Engineer: A lone cysteine sits in a helix at this site, among acidic residues and beside an exposed strand. The target is an Activator of Hsp90 ATPase homologue 1/2-like C-terminal domain-containing protein from Streptomycetaceae.

Its sequence is: MDTVTLERRIAARPETVFGFLDDREKWLSWMGADGSFSFEPGGSYRTRVTGQSVASGRFITVDPHRRVVFSWGWESGPLLVPPGSSTIEITLAPTPEGTLLRLIHSGLPSTEACEAHAESWQHYVDRLATRAEGGDPGPDPWLRDGPENGRDPSAG

The starting 65-residue minibinder is: SRVVERLRARGYTVEEKTAPFRSPKGPGSLTIFNVITPNGKKTVVVVDDDLDDTDDYLRRVLRLR

This is the structural model for those sequences.
């Protein structure tokens, strides 16, 4: 069983950071183009994260200001991690400077999946941190305009 | 890295690679560590050198002494 582990220091209180994990509009301000979320244990979520890629799962733990655990998988796409097959745990610990966020994505099927998700979570956690600190990370370059506007950075 | 050297000495496999990373600040890179314990458990850790010292970050994330 392979995991991704990431930590990020965020200059905002845990209550502020958690607000981006328990509200649809705030969640979408750092990750995804659209989605539905029932932010409670057993609640479902489904979100369009990167252009055509849709992730879905269920919340397992929602512990305000401290911890969120939810299952994660892609309904389609090349990563081969189906819904329900992996788990994300995000914990928020208070620090003198704000919050230490820890993200663990477990249950991934391969080293390739772990490396792809490690890069992806760094991207999204950077956006989350910027939002929680009161900043604007700008448009997410990983979002694509509708199906006919998909772009490959290598453009070849 | 002293932490990577100590892990390898204890039978861990540690591979590191650099990946391009695009942020709102412009182009940069990430260091990705593939860490495999002697009993085969795998953990991938990502470090942004602009944010953290690599040895301190690895020690904290992997829960090392």
């Amino acid at each position: 069983m392979d995991t991704v582990t990431l930590e990020r220091r965020i200059a905002a209180r845990p209550e502020t950071v958690f607000g981006f994990l328990d509200d649809r509009e705030k969640w979408l301000s750092w990750m995804g183009a659209d989605g539905s979320f029932s932010f409670e244990p057993g609640g479902s979520y489904r979100t369009r994260v990167t252009g055509q890629s849709v992730a879905s799962g269920r919340f397992i733990t929602v512990d305000p200001h401290r911890r969120v655990v939810f299952s994660w998988g892609w309904e389609s796409g090349p990563l081969l991690v189906p819904p329900g097959s992996s788990t994300i745990e995000i914990t928020l610990a208070p620090t003198p400077e704000g919050t230490l966020l820890r993200l663990i994505h477990s249950g991934l099927p391969s080293t390739e999946a772990c490396e792809a998700h490690a890069e992806s979570w760094q991207h999204y956690v950077d956006r989350l941190a910027t939002r929680a600190e009161g900043g604007d990370p700008g448009p997410d370059p990983w979002l694509r305009d509708g199906p006919e506007n998909g772009r490959d950075p290598s453009a070849g | 890295s002293r932490v990577v050297e100590r892990l390898r000495a204890r039978g861990y496999t540690v591979e590191e690679k650099t990946a391009p990373f695009r942020s709102p600040k412009g182009p940069g890179s990430l260091t990705i560590f593939n860490v495999i314990t002697p009993n085969g458990k795998k953990t991938v850790v990502v470090v942004d050198d602009d944010l953290d010292d690599t040895d301190d970050y690895l020690r904290r994330v992997l829960r090392l002494r």

Analyst: The binder's third strand pairs with that target strand, and its Val44 rests against the cysteine, target Cys114. All structures and binding effects here are computed, not measured.

Engineer: Would the binder lose grip with Y57N, in its second helix?

Analyst: Yes, its predicted grip loosens. Tyr57 lies against target Glu7 and hydrogen-bonds to its backbone. With asparagine, no reliable binding arrangement emerges, perhaps because it cannot reproduce the ring's fit.

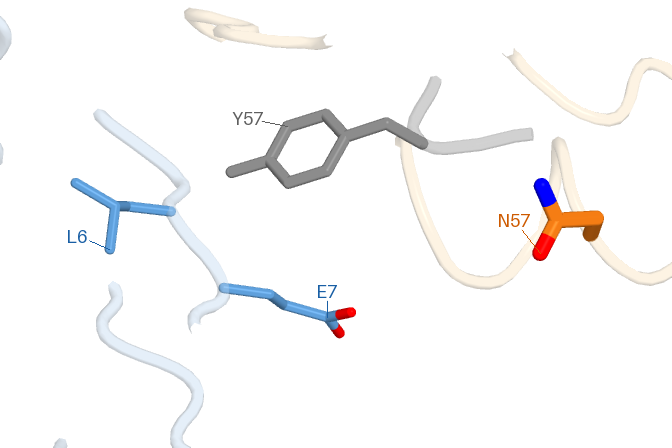
Y57N overlaid on the earlier pose, with the old side chain gray, the new one orange, and target Leu6 and Glu7 blue. Each close-up shows one of several predicted models, with close polar atoms joined by dashes; the text follows the consensus of the predictions, so the two can differ.

Engineer: What's the verdict on D48R, in the third strand?

Analyst: Favourable: predicted binding improves. Asp48 sits near target Asp126, negative against negative. Arginine forms a salt bridge there and touches target Gln122, apparently outweighing the nearby positive charge of target Arg8. This becomes the baseline.

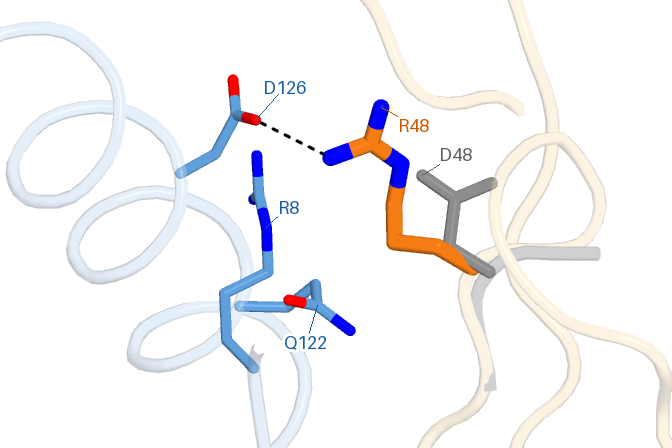
D48R with target Arg8, Gln122 and Asp126.

Engineer: Is A19K, in the first strand, likely to make the binder stickier?

Analyst: Yes, it is predicted to be stickier. Ala19 only grazes target Glu119, while the longer, positive lysine lies against it and forms a salt bridge. Binder Phe21 loses contact with target Asp126, but the new pairing seems worth more. The baseline takes on A19K.

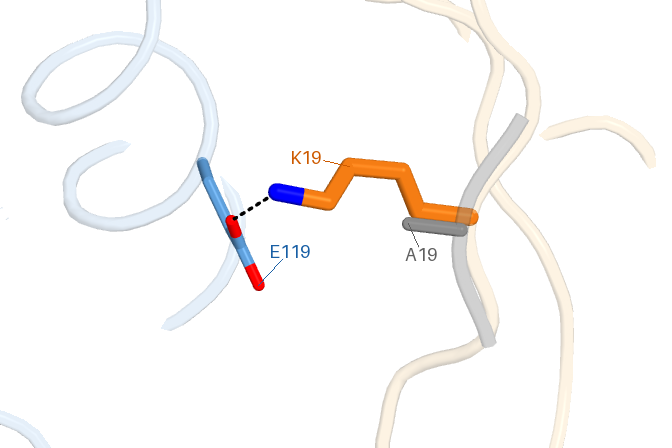
A19K with target Glu119.

Engineer: What verdict would you give Y57W?

Analyst: Unfavourable; computed binding drops sharply, and the binder can no longer be placed with confidence. Tryptophan is aromatic but bulkier, and lacks tyrosine's hydroxyl. Together with asparagine, it suggests that target Glu7 suits tyrosine's particular shape and hydrogen bond.

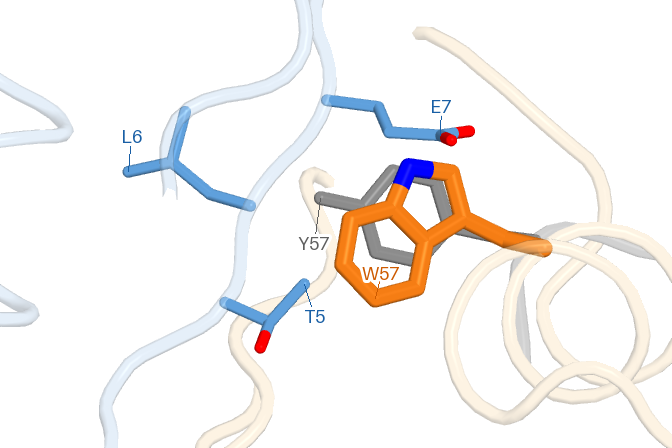
Y57W with target Thr5, Leu6 and Glu7.

Engineer: How does N34K, in the second strand, change affinity?

Analyst: It lowers predicted affinity. Asn34 hydrogen-bonds to target Glu115. Lysine could in principle pair with that acid, but settles against target Thr111 instead, while binder Val46 loses contact with target Leu6. The shorter amide probably fits the distance better.

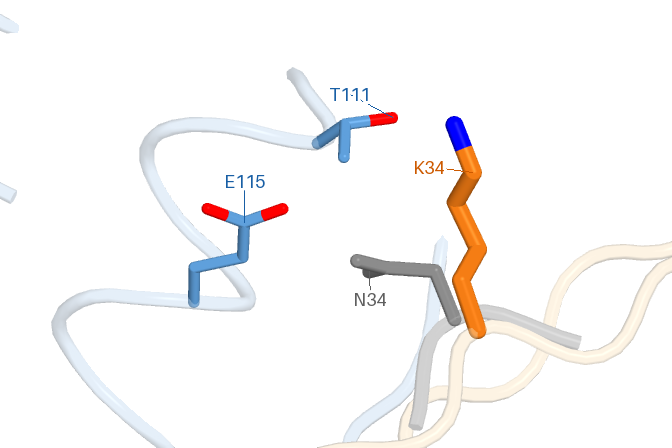
N34K with target Thr111 and Glu115.

Engineer: Would the K17G variant, altered in the first strand, lose grip?

Analyst: Yes, its modelled grip loosens. Lys17 forms a salt bridge with target Glu115, whereas glycine has no side chain to offer and makes no lasting contact. Losing that charge pair is the likely cost.

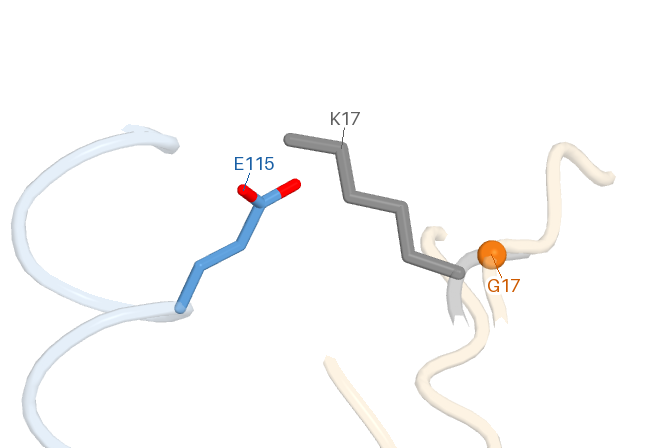
K17G with target Glu115.

Engineer: What's the verdict on R48M?

Analyst: Unfavourable, with much weaker predicted binding. Methionine still touches target Gln122 but cannot form the salt bridge with target Asp126. Binder Lys42 and Thr43 also lose their hydrogen bonds to target Thr3. Length without positive charge seems insufficient, so Arg48 stays.

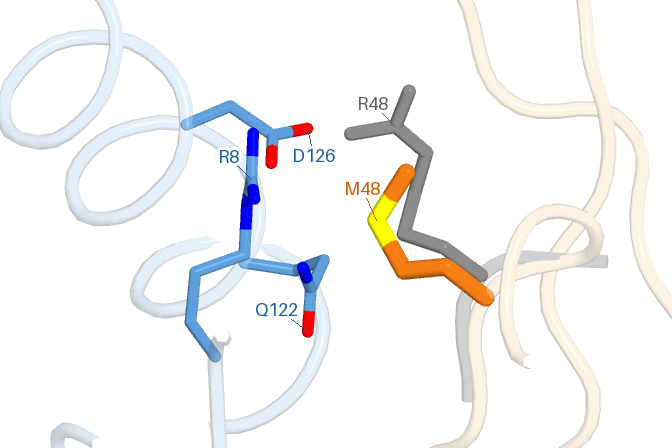
R48M with target Arg8, Gln122 and Asp126.

Engineer: Is V44L, in the third strand, likely to make the binder stickier?

Analyst: No, it is predicted to be far less sticky. Leucine keeps valine's backbone hydrogen bonds to target Thr3 and Thr5 and its contacts with target Val4 and Cys114, and also reaches target Glu115. Nearby, binder Val46 gains a backbone hydrogen bond and Thr43 loses its bond to target Thr3. These contacts don't explain so large a drop, though crowding might.

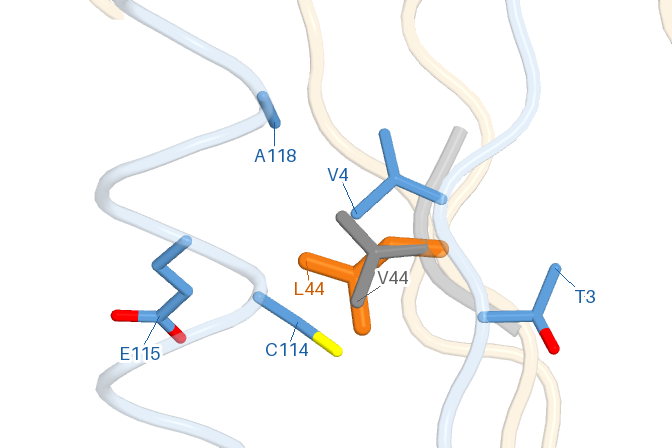
V44L with target Thr3, Val4, Cys114, Glu115 and Ala118.

Engineer: What verdict would you give L30T, in the second strand?

Analyst: Unfavourable; expected binding falls a long way. Leu30 rests against Gln122 on the target helix. Threonine, shorter and more polar, holds no steady contact, which suggests that leucine's nonpolar reach matters.

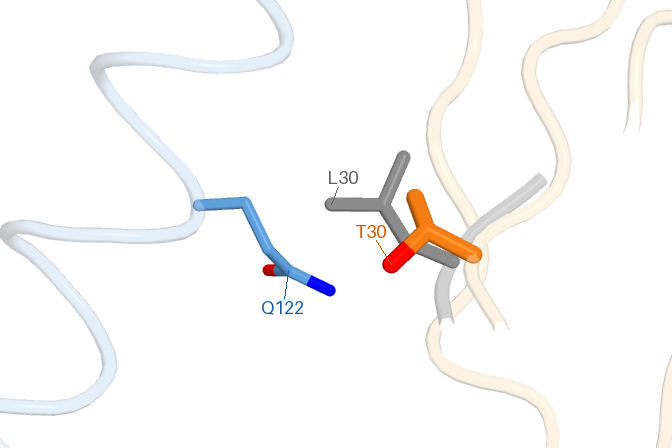
L30T with target Gln122.

Engineer: How does K17E change affinity?

Analyst: It lowers computed affinity. The salt bridge with target Glu115 disappears, and glutamate finds no stable partner. Since both removing and reversing the charge rank lower, this position probably benefits from being positive.

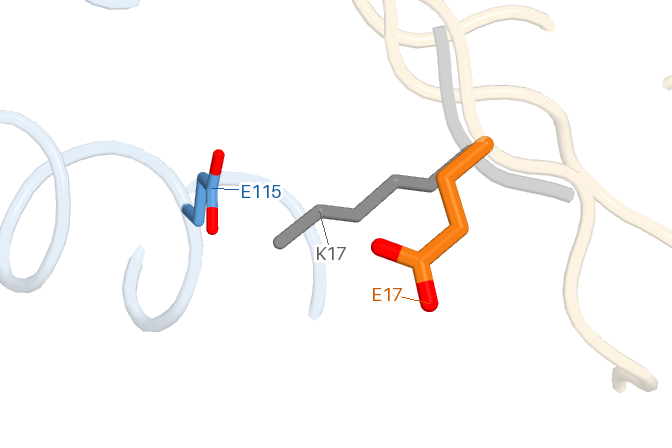
K17E with target Glu115.

Engineer: Would the binder lose grip with G28T, in the second strand?

Analyst: No, its predicted grip tightens greatly. Neither residue makes a lasting target contact. Elsewhere, binder Phe21 gains contacts with target Glu119 and His123, and binder Pro24 with target Asp126, while binder Val46 leaves target Gln122. Threonine favours strands more than flexible glycine does, so it may steady this part of the sheet. G28T joins the baseline.

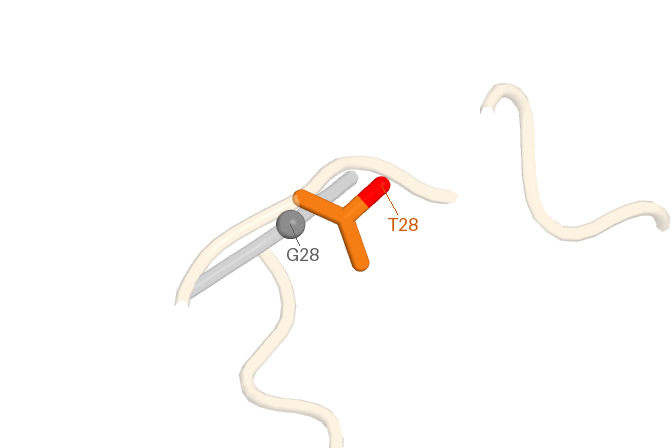
G28T, with no target residue near enough to draw.

Engineer: What's the verdict on V44E?

Analyst: Unfavourable, with far weaker predicted binding. Valine tucks against target Cys114 where the strands pair, but glutamate yields no dependable bound arrangement. A longer, charged side chain is probably hard to bury there, especially near target Glu115.

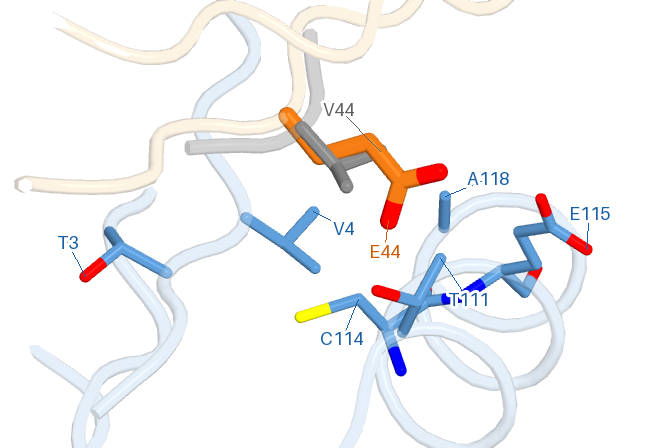
V44E with target Thr3, Val4, Thr111, Cys114, Glu115 and Ala118.

Engineer: Is L30R likely to make the binder stickier?

Analyst: No, it is expected to be much less sticky. Leu30 now lies against target Glu119 and Gln122, and arginine only brushes them, despite the available acid. The Phe21 and Pro24 contacts gained with G28T also vanish. As with threonine, the likely problem is lost nonpolar packing.

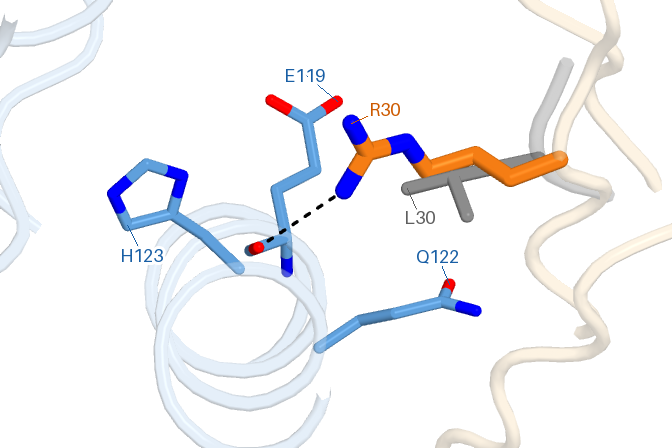
L30R with target Glu119, Gln122 and His123.

Engineer: What verdict would you give K42R, in the third strand?

Analyst: Neutral; predicted binding is about flat. Arginine keeps lysine's contact with target Asp2 and backbone bond to target Thr3, adding a salt bridge to that aspartate and a hydrogen bond to target Thr111. Losses may offset this, including the bond from binder Thr43 to target Thr3. The baseline keeps Lys42.

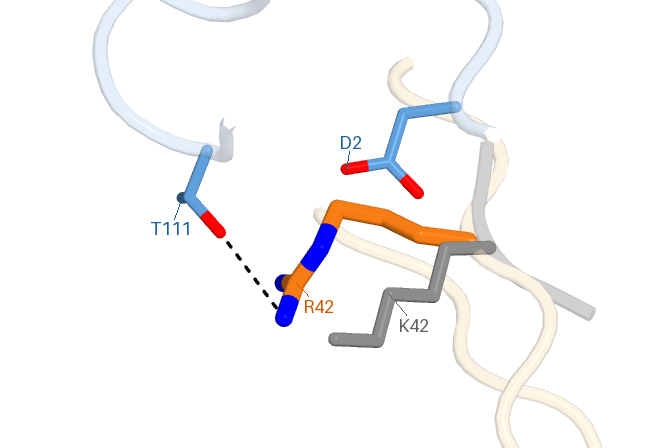
K42R with target Asp2 and Thr111.

Engineer: How does V47K, also in the third strand, change affinity?

Analyst: It raises predicted affinity. Val47 has no steady target contact, and lysine only skims target Gln122, so the contacts don't explain the gain. Extra positive charge may suit this acidic target. V47K enters the baseline.

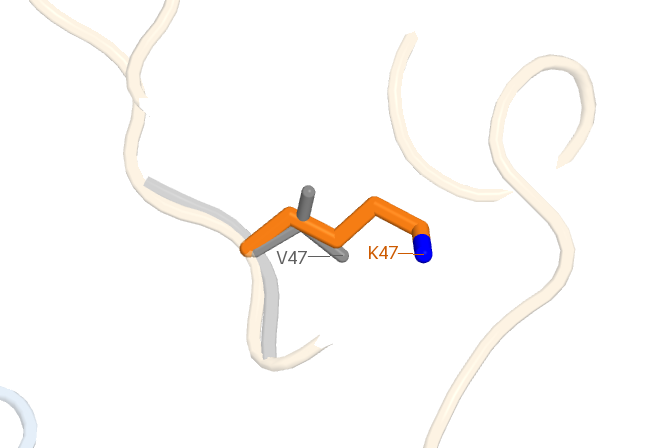
V47K, with no target residue near enough to draw.

Engineer: Would the V44A variant lose grip?

Analyst: No, its modelled grip stays about the same. Alanine preserves the backbone bonds to target Thr3 and Thr5 and touches target Val4 instead of Cys114. Binder Ile32 gains contacts with target Glu115 and Ala118, while binder Thr43 loses its hydrogen bond. The position seems to tolerate shrinking much better than growing. Val44 stays.

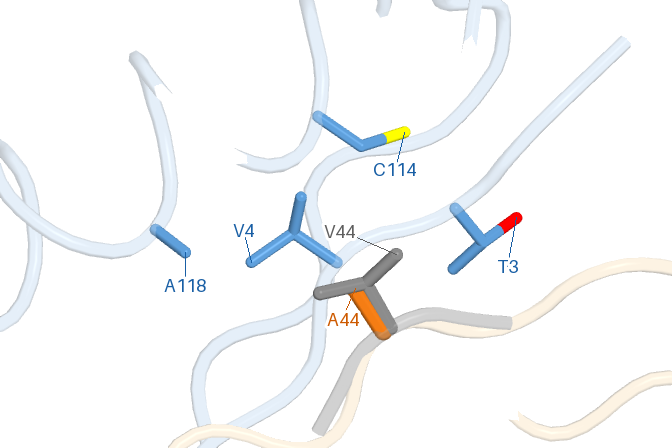
V44A with target Thr3, Val4, Cys114 and Ala118.

Engineer: What's the verdict on V46S, along the same strand?

Analyst: Neutral. Computed binding is essentially unchanged. Serine keeps valine's backbone bond to target Thr5 and its contacts with target Leu6 and Ala118. It adds hydrogen bonds to target Gln122 and the Ala118 backbone, which may only repay the cost of taking a hydroxyl out of water. Val46 stays.

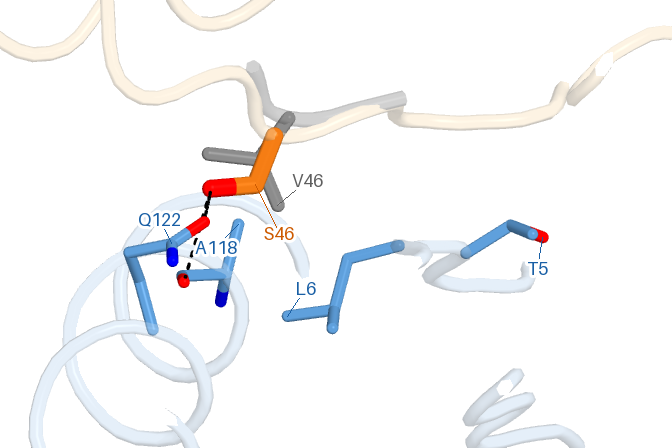
V46S with target Thr5, Leu6, Ala118 and Gln122.

Engineer: Which design ranks best overall?

Analyst: The one carrying D48R, A19K, G28T and V47K. It is predicted to bind far better than the start, with a confidently modelled interface.

Its sequence is: SRVVERLRARGYTVEEKTKPFRSPKGPTSLTIFNVITPNGKKTVVVKRDDLDDTDDYLRRVLRLR

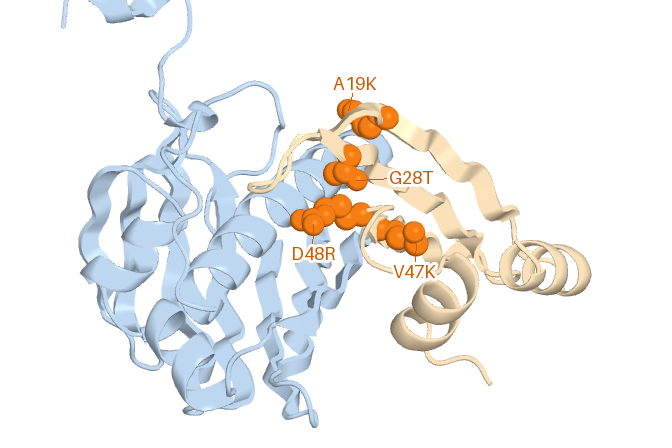
The whole final complex, with the target pale blue, the binder pale orange, and side chains that differ from the start as orange spheres.

Engineer: So what does this target want from a binder?

Analyst: The predictions favour a strand that pairs with target Thr3 and Thr5 through binder positions 44 and 46. Position 44 should stay small, valine or alanine, while 46 accepts valine or serine. Tyr57 supplies a ring and a hydrogen bond at target Glu7.

Along the target helix, they favour positive side chains that reach the acids: binder Lys17, Lys19 and Arg48 for target Glu115, Glu119 and Asp126 respectively. Binder Asn34 adds a hydrogen bond, and Phe21 and Leu30 supply nonpolar packing. Thr28 and Lys47 appear to help indirectly, and position 42 takes lysine or arginine.

They disfavour leucine or glutamate at 44, losing the positive charge at 17 or 48, and the replacements tried for Tyr57 and Leu30. A nearby acid is also not reason enough to add a positive charge, since arginine at 30 and lysine at 34 both weaken predicted binding.